Q: The target is a zinc-ribbon domain-containing protein from Pseudomonadota.

Target sequence: MALVKCHECGAEVSSKAKACPSCGAKPKRKFSVLKWGAGIFVAFIAYGAYVDSNMTPEQKAARAEARAARDAEDAKQAAEKKARDDEKACSNQTTAFVMSQSFVKQRLKAPASADFPYVTDDGVKTSYRGDCTHEVLAYVDSQNSFGAKIRTKYYVKLKNQKGTDDWRLLDIKISE

Starting minibinder: SREIRMAMRIARALEGPVKKAVRYIKKNAGDDKKKIKRLIARFLRRESRKLKKMGFSKSLRKSVIQLLLGMILDLL

A: Every structure and every effect on binding described here comes from computation, not from measurement.

Q: Round one changes lysine 62 to arginine, in the binder's third helix. What happens?

A: It scores about level with the starting design, which remains the incumbent. Both side chains form a salt bridge with the target's Asp115, hydrogen-bond to the backbone of Phe116 and rest against Tyr118. Either long, positively charged residue seems able to do this job.

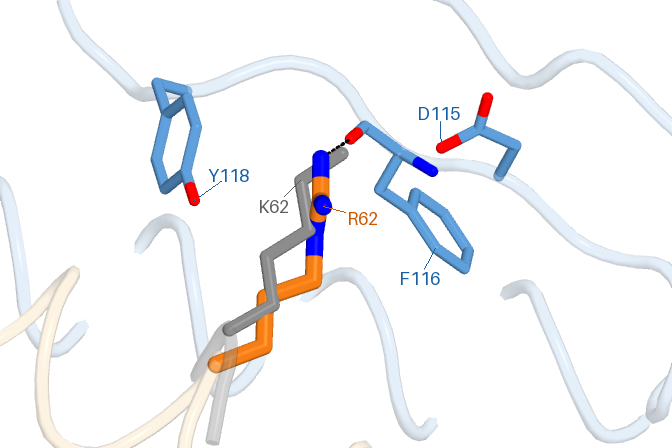
Lysine 62 to arginine, with the old side chain in gray, the new one in orange and the target's Asp115, Phe116 and Tyr118 in blue. Each close-up shows one of several predicted models, with close polar atoms joined by dashes; the discussion ignores those that don't recur across predictions.

Q: What about leucine 73 to tyrosine, farther along that helix?

A: Predicted binding is essentially unchanged, so leucine stays. Leucine only grazes the target's Thr120, whereas tyrosine lies against it, and the binder's Leu69 now does too. This extra contact brings no evident benefit.

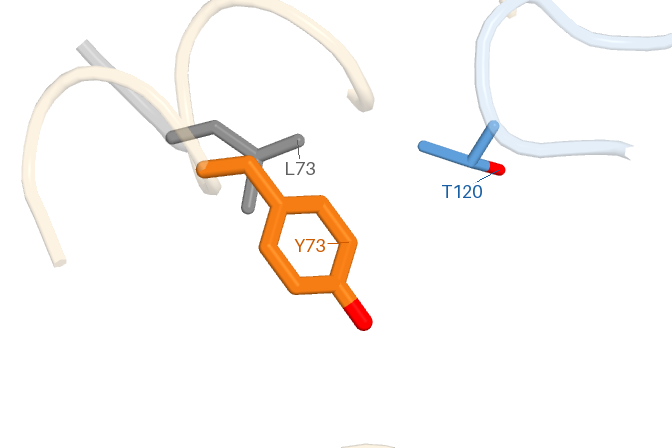
Leucine 73 to tyrosine, beside the target's Thr120.

Q: How does isoleucine 4 to valine, in the first helix, fare?

A: It is predicted to boost binding, and this design becomes the incumbent. Valine, one carbon smaller, keeps the hydrophobic contacts with the target's Val98 and Met99 but no longer reaches Ser102. It may fit more comfortably against this target helix, though the contacts alone don't establish why.

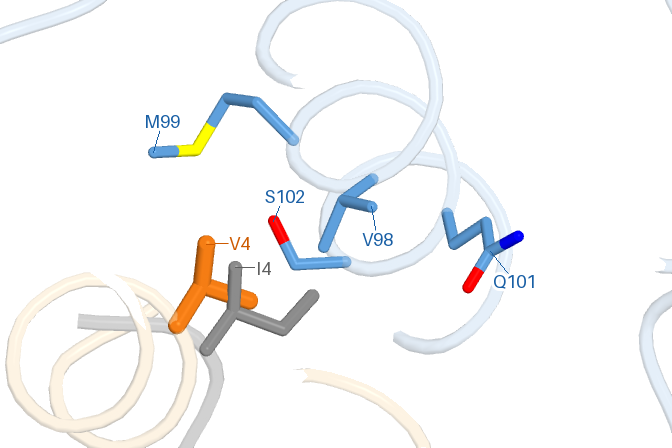
Isoleucine 4 to valine, with the target's Val98, Met99, Gln101 and Ser102.

Q: And methionine 8 to lysine, one helical turn along?

A: That scores below the incumbent and is dropped. Methionine lies against the target's Thr95 and Asp165; lysine forms a salt bridge with Asp165 but loses Thr95. Elsewhere, the binder's Ser59 gains a hydrogen bond to the target's Lys105, and its Leu69 meets the target's Thr120. These gains may not repay the cost of drawing a charged group partly out of water.

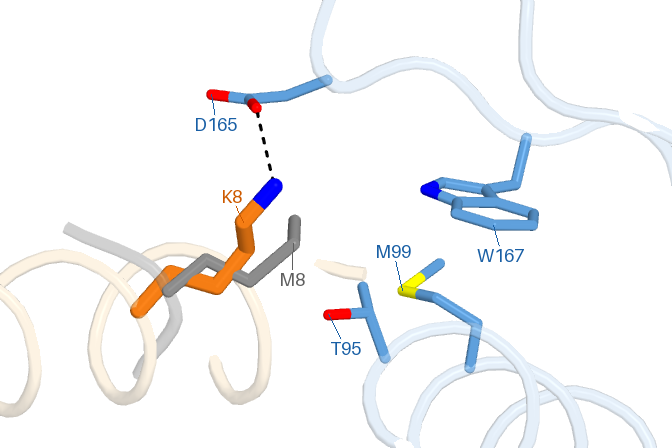
Methionine 8 to lysine, with the target's Thr95, Met99, Asp165 and Trp167.

Q: Round five changes leucine 67 to valine, in the third helix. What is the result?

A: It is predicted to destabilize the complex greatly, so leucine is kept. Leucine nestles against Thr94, Thr95 and Val98 on the target helix. With valine, the binder cannot be placed reliably, leaving its contacts unknown. Plausibly the shorter side chain cannot span that patch.

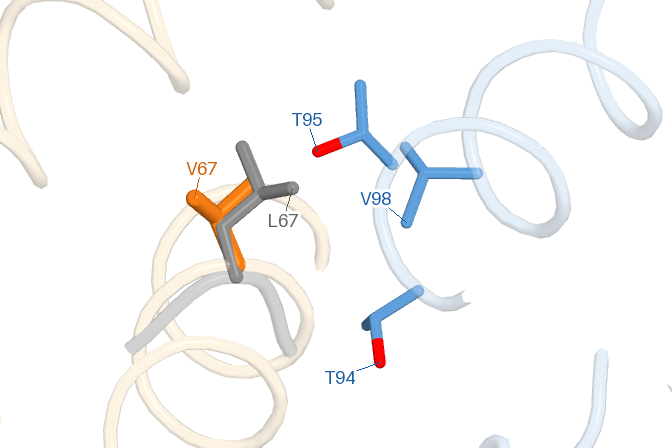
Leucine 67 to valine, with the target's Thr94, Thr95 and Val98.

Q: Next door, what does glutamine 66 to methionine do?

A: It scores far below the incumbent and is discarded. Both residues contact the target's Phe97, Val98 and Tyr118, but glutamine's amide also hydrogen-bonds to the backbone of Val119. Methionine cannot replace that bond, which probably leaves a polar group in the target loop covered and without a partner.

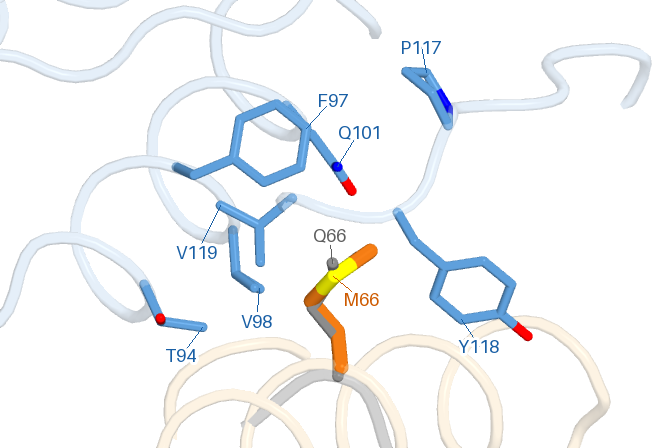
Glutamine 66 to methionine, with the target's Phe97, Val98, Tyr118 and Val119.

Q: Back in the first helix, how does methionine 8 to arginine compare?

A: It is predicted to diminish binding, and methionine stays. Arginine keeps the contact with the target's Thr95 and forms a salt bridge with Asp165, but the binder's Leu67 loses touch with the target's Val98. Since lysine and arginine both make this bridge and both score lower, the site appears to prefer an uncharged side chain.

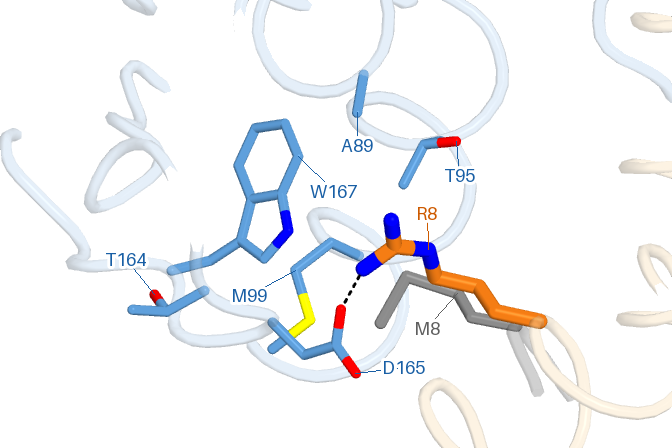
Methionine 8 to arginine, with the target's Thr95, Met99, Asp165 and Trp167.

Q: What comes of serine 1 to aspartate, at the binder's amino terminus?

A: The design scores below the incumbent and is set aside. Serine just brushes the target's Met99 and Ser102. Aspartate hydrogen-bonds to Ser102 through its own backbone, while the binder's Met8 loses the target's Thr95. The new negative charge has no apparent partner, which may add to the cost.

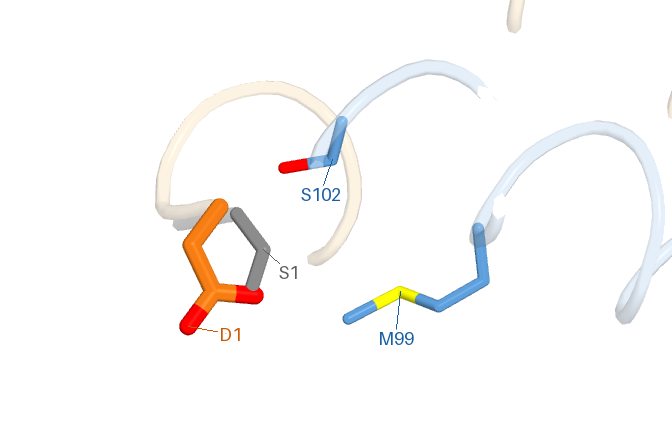
Serine 1 to aspartate, near the target's Met99 and Ser102.

Q: And aspartate 74 to asparagine, near the binder's other end?

A: This is predicted to destabilize the complex, so aspartate remains. Its hydrogen bond to Asn92, in a target loop, gives way to a glancing contact. The two side chains are similar in shape, so the charged carboxylate is probably the better hydrogen-bond acceptor here.

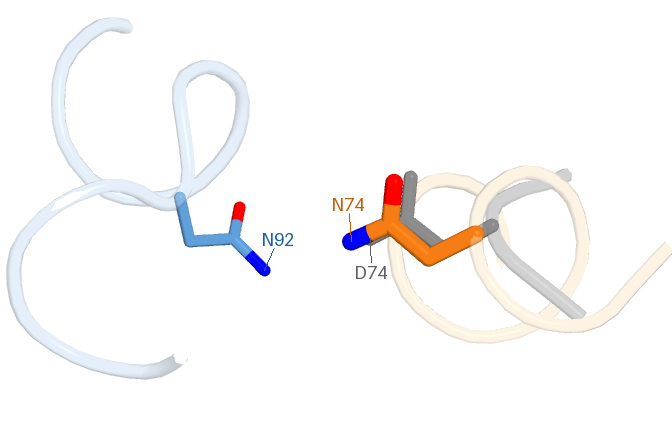
Aspartate 74 to asparagine, beside the target's Asn92.

Q: Round ten changes glutamine 66 to asparagine. How does it score?

A: Above the incumbent, so Asn66 is carried forward with Val4. Asparagine gives up the target's Phe97 but keeps Val98 and Tyr118, and it hydrogen-bonds to the backbone of Pro117 as well as Val119. The binder's Leu69 also gains contact with the target's Thr120. Glutamine makes the Pro117 bond in the starting model but lacks it once Val4 is present; the shorter amide may sit better against this loop.

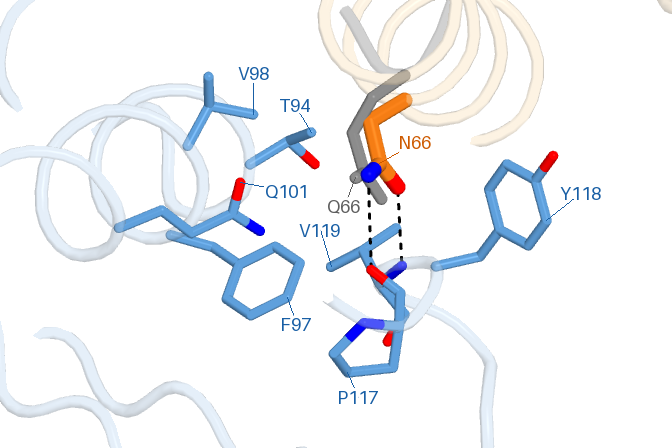
Glutamine 66 to asparagine, with the target's Phe97, Val98, Pro117, Tyr118 and Val119.

Q: What follows from leucine 67 to methionine?

A: Binding is predicted to diminish, and the incumbent stands. Methionine retains the target's Val98 but loses Thr94 and Thr95. Although it is also hydrophobic, its unbranched chain seems to cover the patch less well than leucine's forked tip.

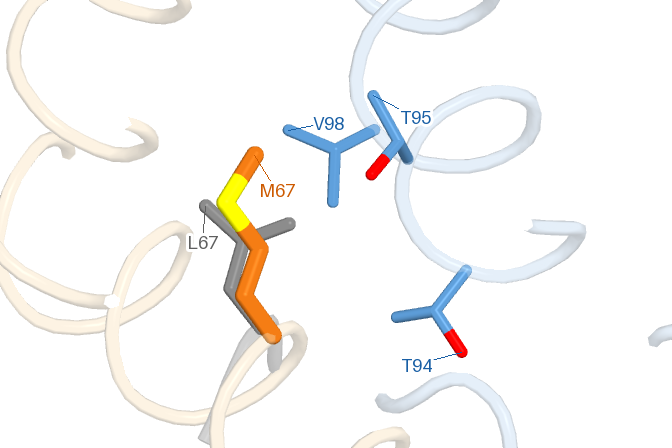
Leucine 67 to methionine, with the target's Thr94, Thr95 and Val98.

Q: How about asparagine 66 to isoleucine?

A: It is predicted to diminish binding sharply, so asparagine stays. Isoleucine touches the target's Phe97, Val98, Tyr118 and Val119, but the hydrogen bonds to the Pro117 and Val119 backbone disappear. As with methionine here, hydrophobic contact apparently cannot stand in for an amide.

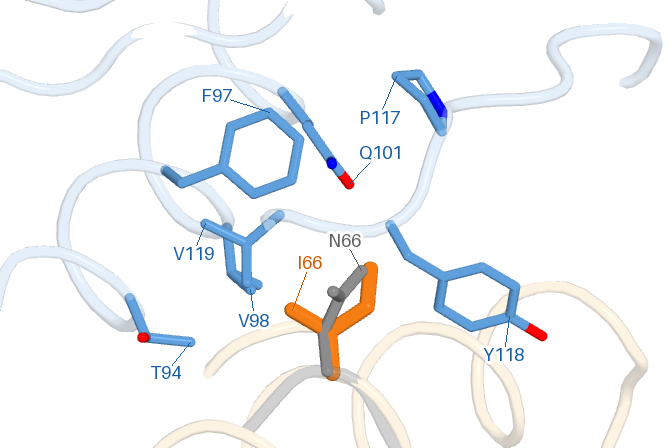
Asparagine 66 to isoleucine, with the target's Phe97, Val98, Pro117, Tyr118 and Val119.

Q: What does leucine 67 to glycine do?

A: It scores far below the incumbent and is not kept. No trustworthy bound arrangement emerges, so any explanation is tentative. Glycine has no side chain to set against the target's Thr94, Thr95 and Val98, and its flexibility may also loosen the binder's helix.

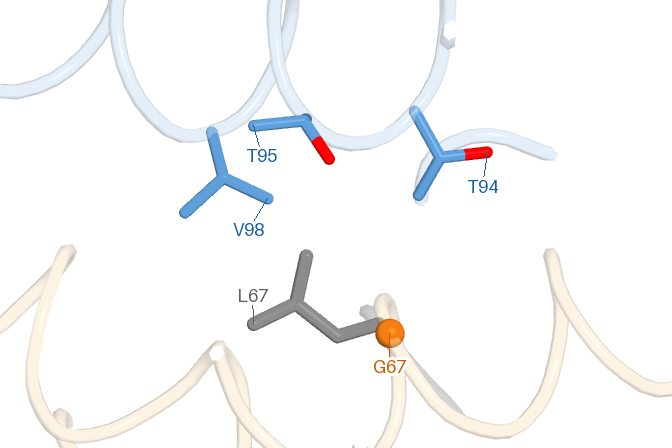
Leucine 67 to glycine, with the target's Thr94, Thr95 and Val98.

Q: And serine 1 to glutamine?

A: It is predicted to stabilize the complex, and joins Val4 and Asn66 in a new incumbent. Where serine only skims the target's Ser102, glutamine lies along Met99 and Phe103 and hydrogen-bonds to the backbone of Trp167. Its length and neutral amide seem to suit a site that neither serine nor aspartate engages in this way.

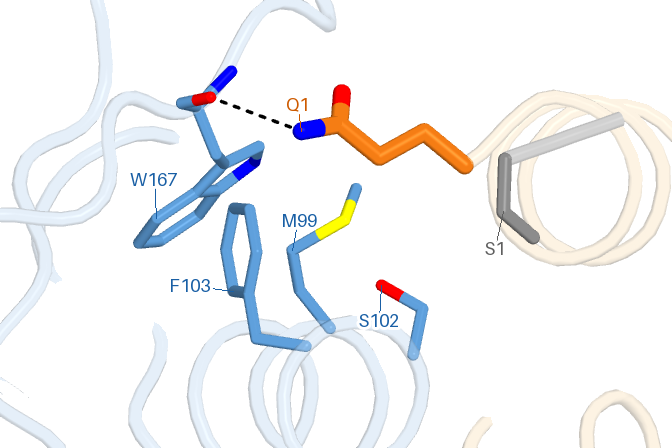
Serine 1 to glutamine, with the target's Met99, Ser102, Phe103 and Trp167.

Q: How does leucine 67 to tyrosine fare?

A: It scores far below the incumbent, which keeps its leucine. Tyrosine contacts the target's Thr95 and Val98 but not Thr94. The binder's Met8 also loses the target's Thr95, and its Leu69 loses the target's Val119, suggesting that the bulky ring nudges the surfaces apart.

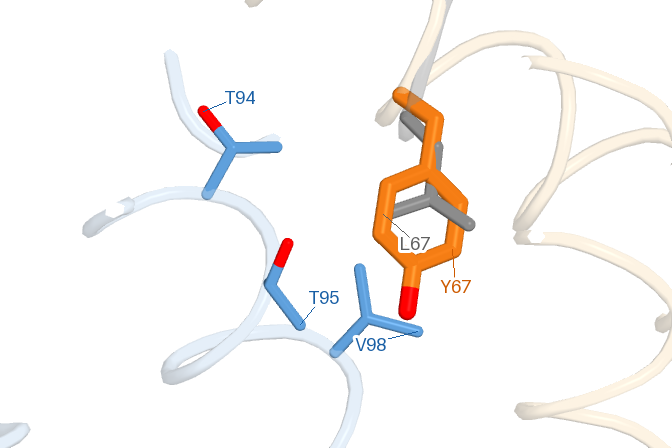
Leucine 67 to tyrosine, with the target's Thr94, Thr95 and Val98.

Q: Which design is best overall?

A: The one combining serine 1 to glutamine, isoleucine 4 to valine and glutamine 66 to asparagine. It scores far above the start, and its interface is predicted with confidence.

Its sequence: QREVRMAMRIARALEGPVKKAVRYIKKNAGDDKKKIKRLIARFLRRESRKLKKMGFSKSLRKSVINLLLGMILDLL

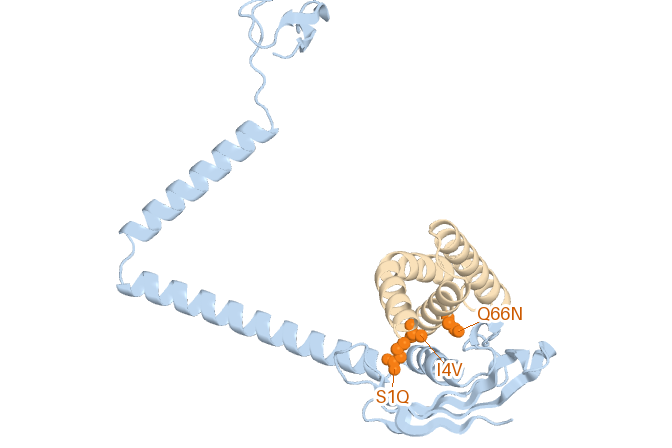
The whole final complex, with the target in pale blue, the binder in pale orange and the changed side chains Gln1, Val4 and Asn66 as orange spheres.

Q: What does this target want from a binder?

A: The predictions favor closely fitted hydrophobic side chains against the target helix: Leu67 on Thr94, Thr95 and Val98, the compact Val4 on Val98 and Met99, and Met8 on Thr95. They also favor neutral amides that reach the target's backbone, Asn66 at Pro117 and Val119, and Gln1 at Trp167.

Around these, positive binder residues meet target aspartates. Lysine or arginine at position 62 pairs with Asp115, while Arg5 and Arg12, neither of them varied, pair with Asp166 and Asp165 respectively. At binder position 74, aspartate is preferred to asparagine, although its bond to the target's Asn92 is not among the final modelled contacts.

In the binder, the predictions argue against a positive charge at position 8 and aspartate at position 1, and most strongly against a hydrophobic replacement for the amide at 66 or a smaller or aromatic residue at 67.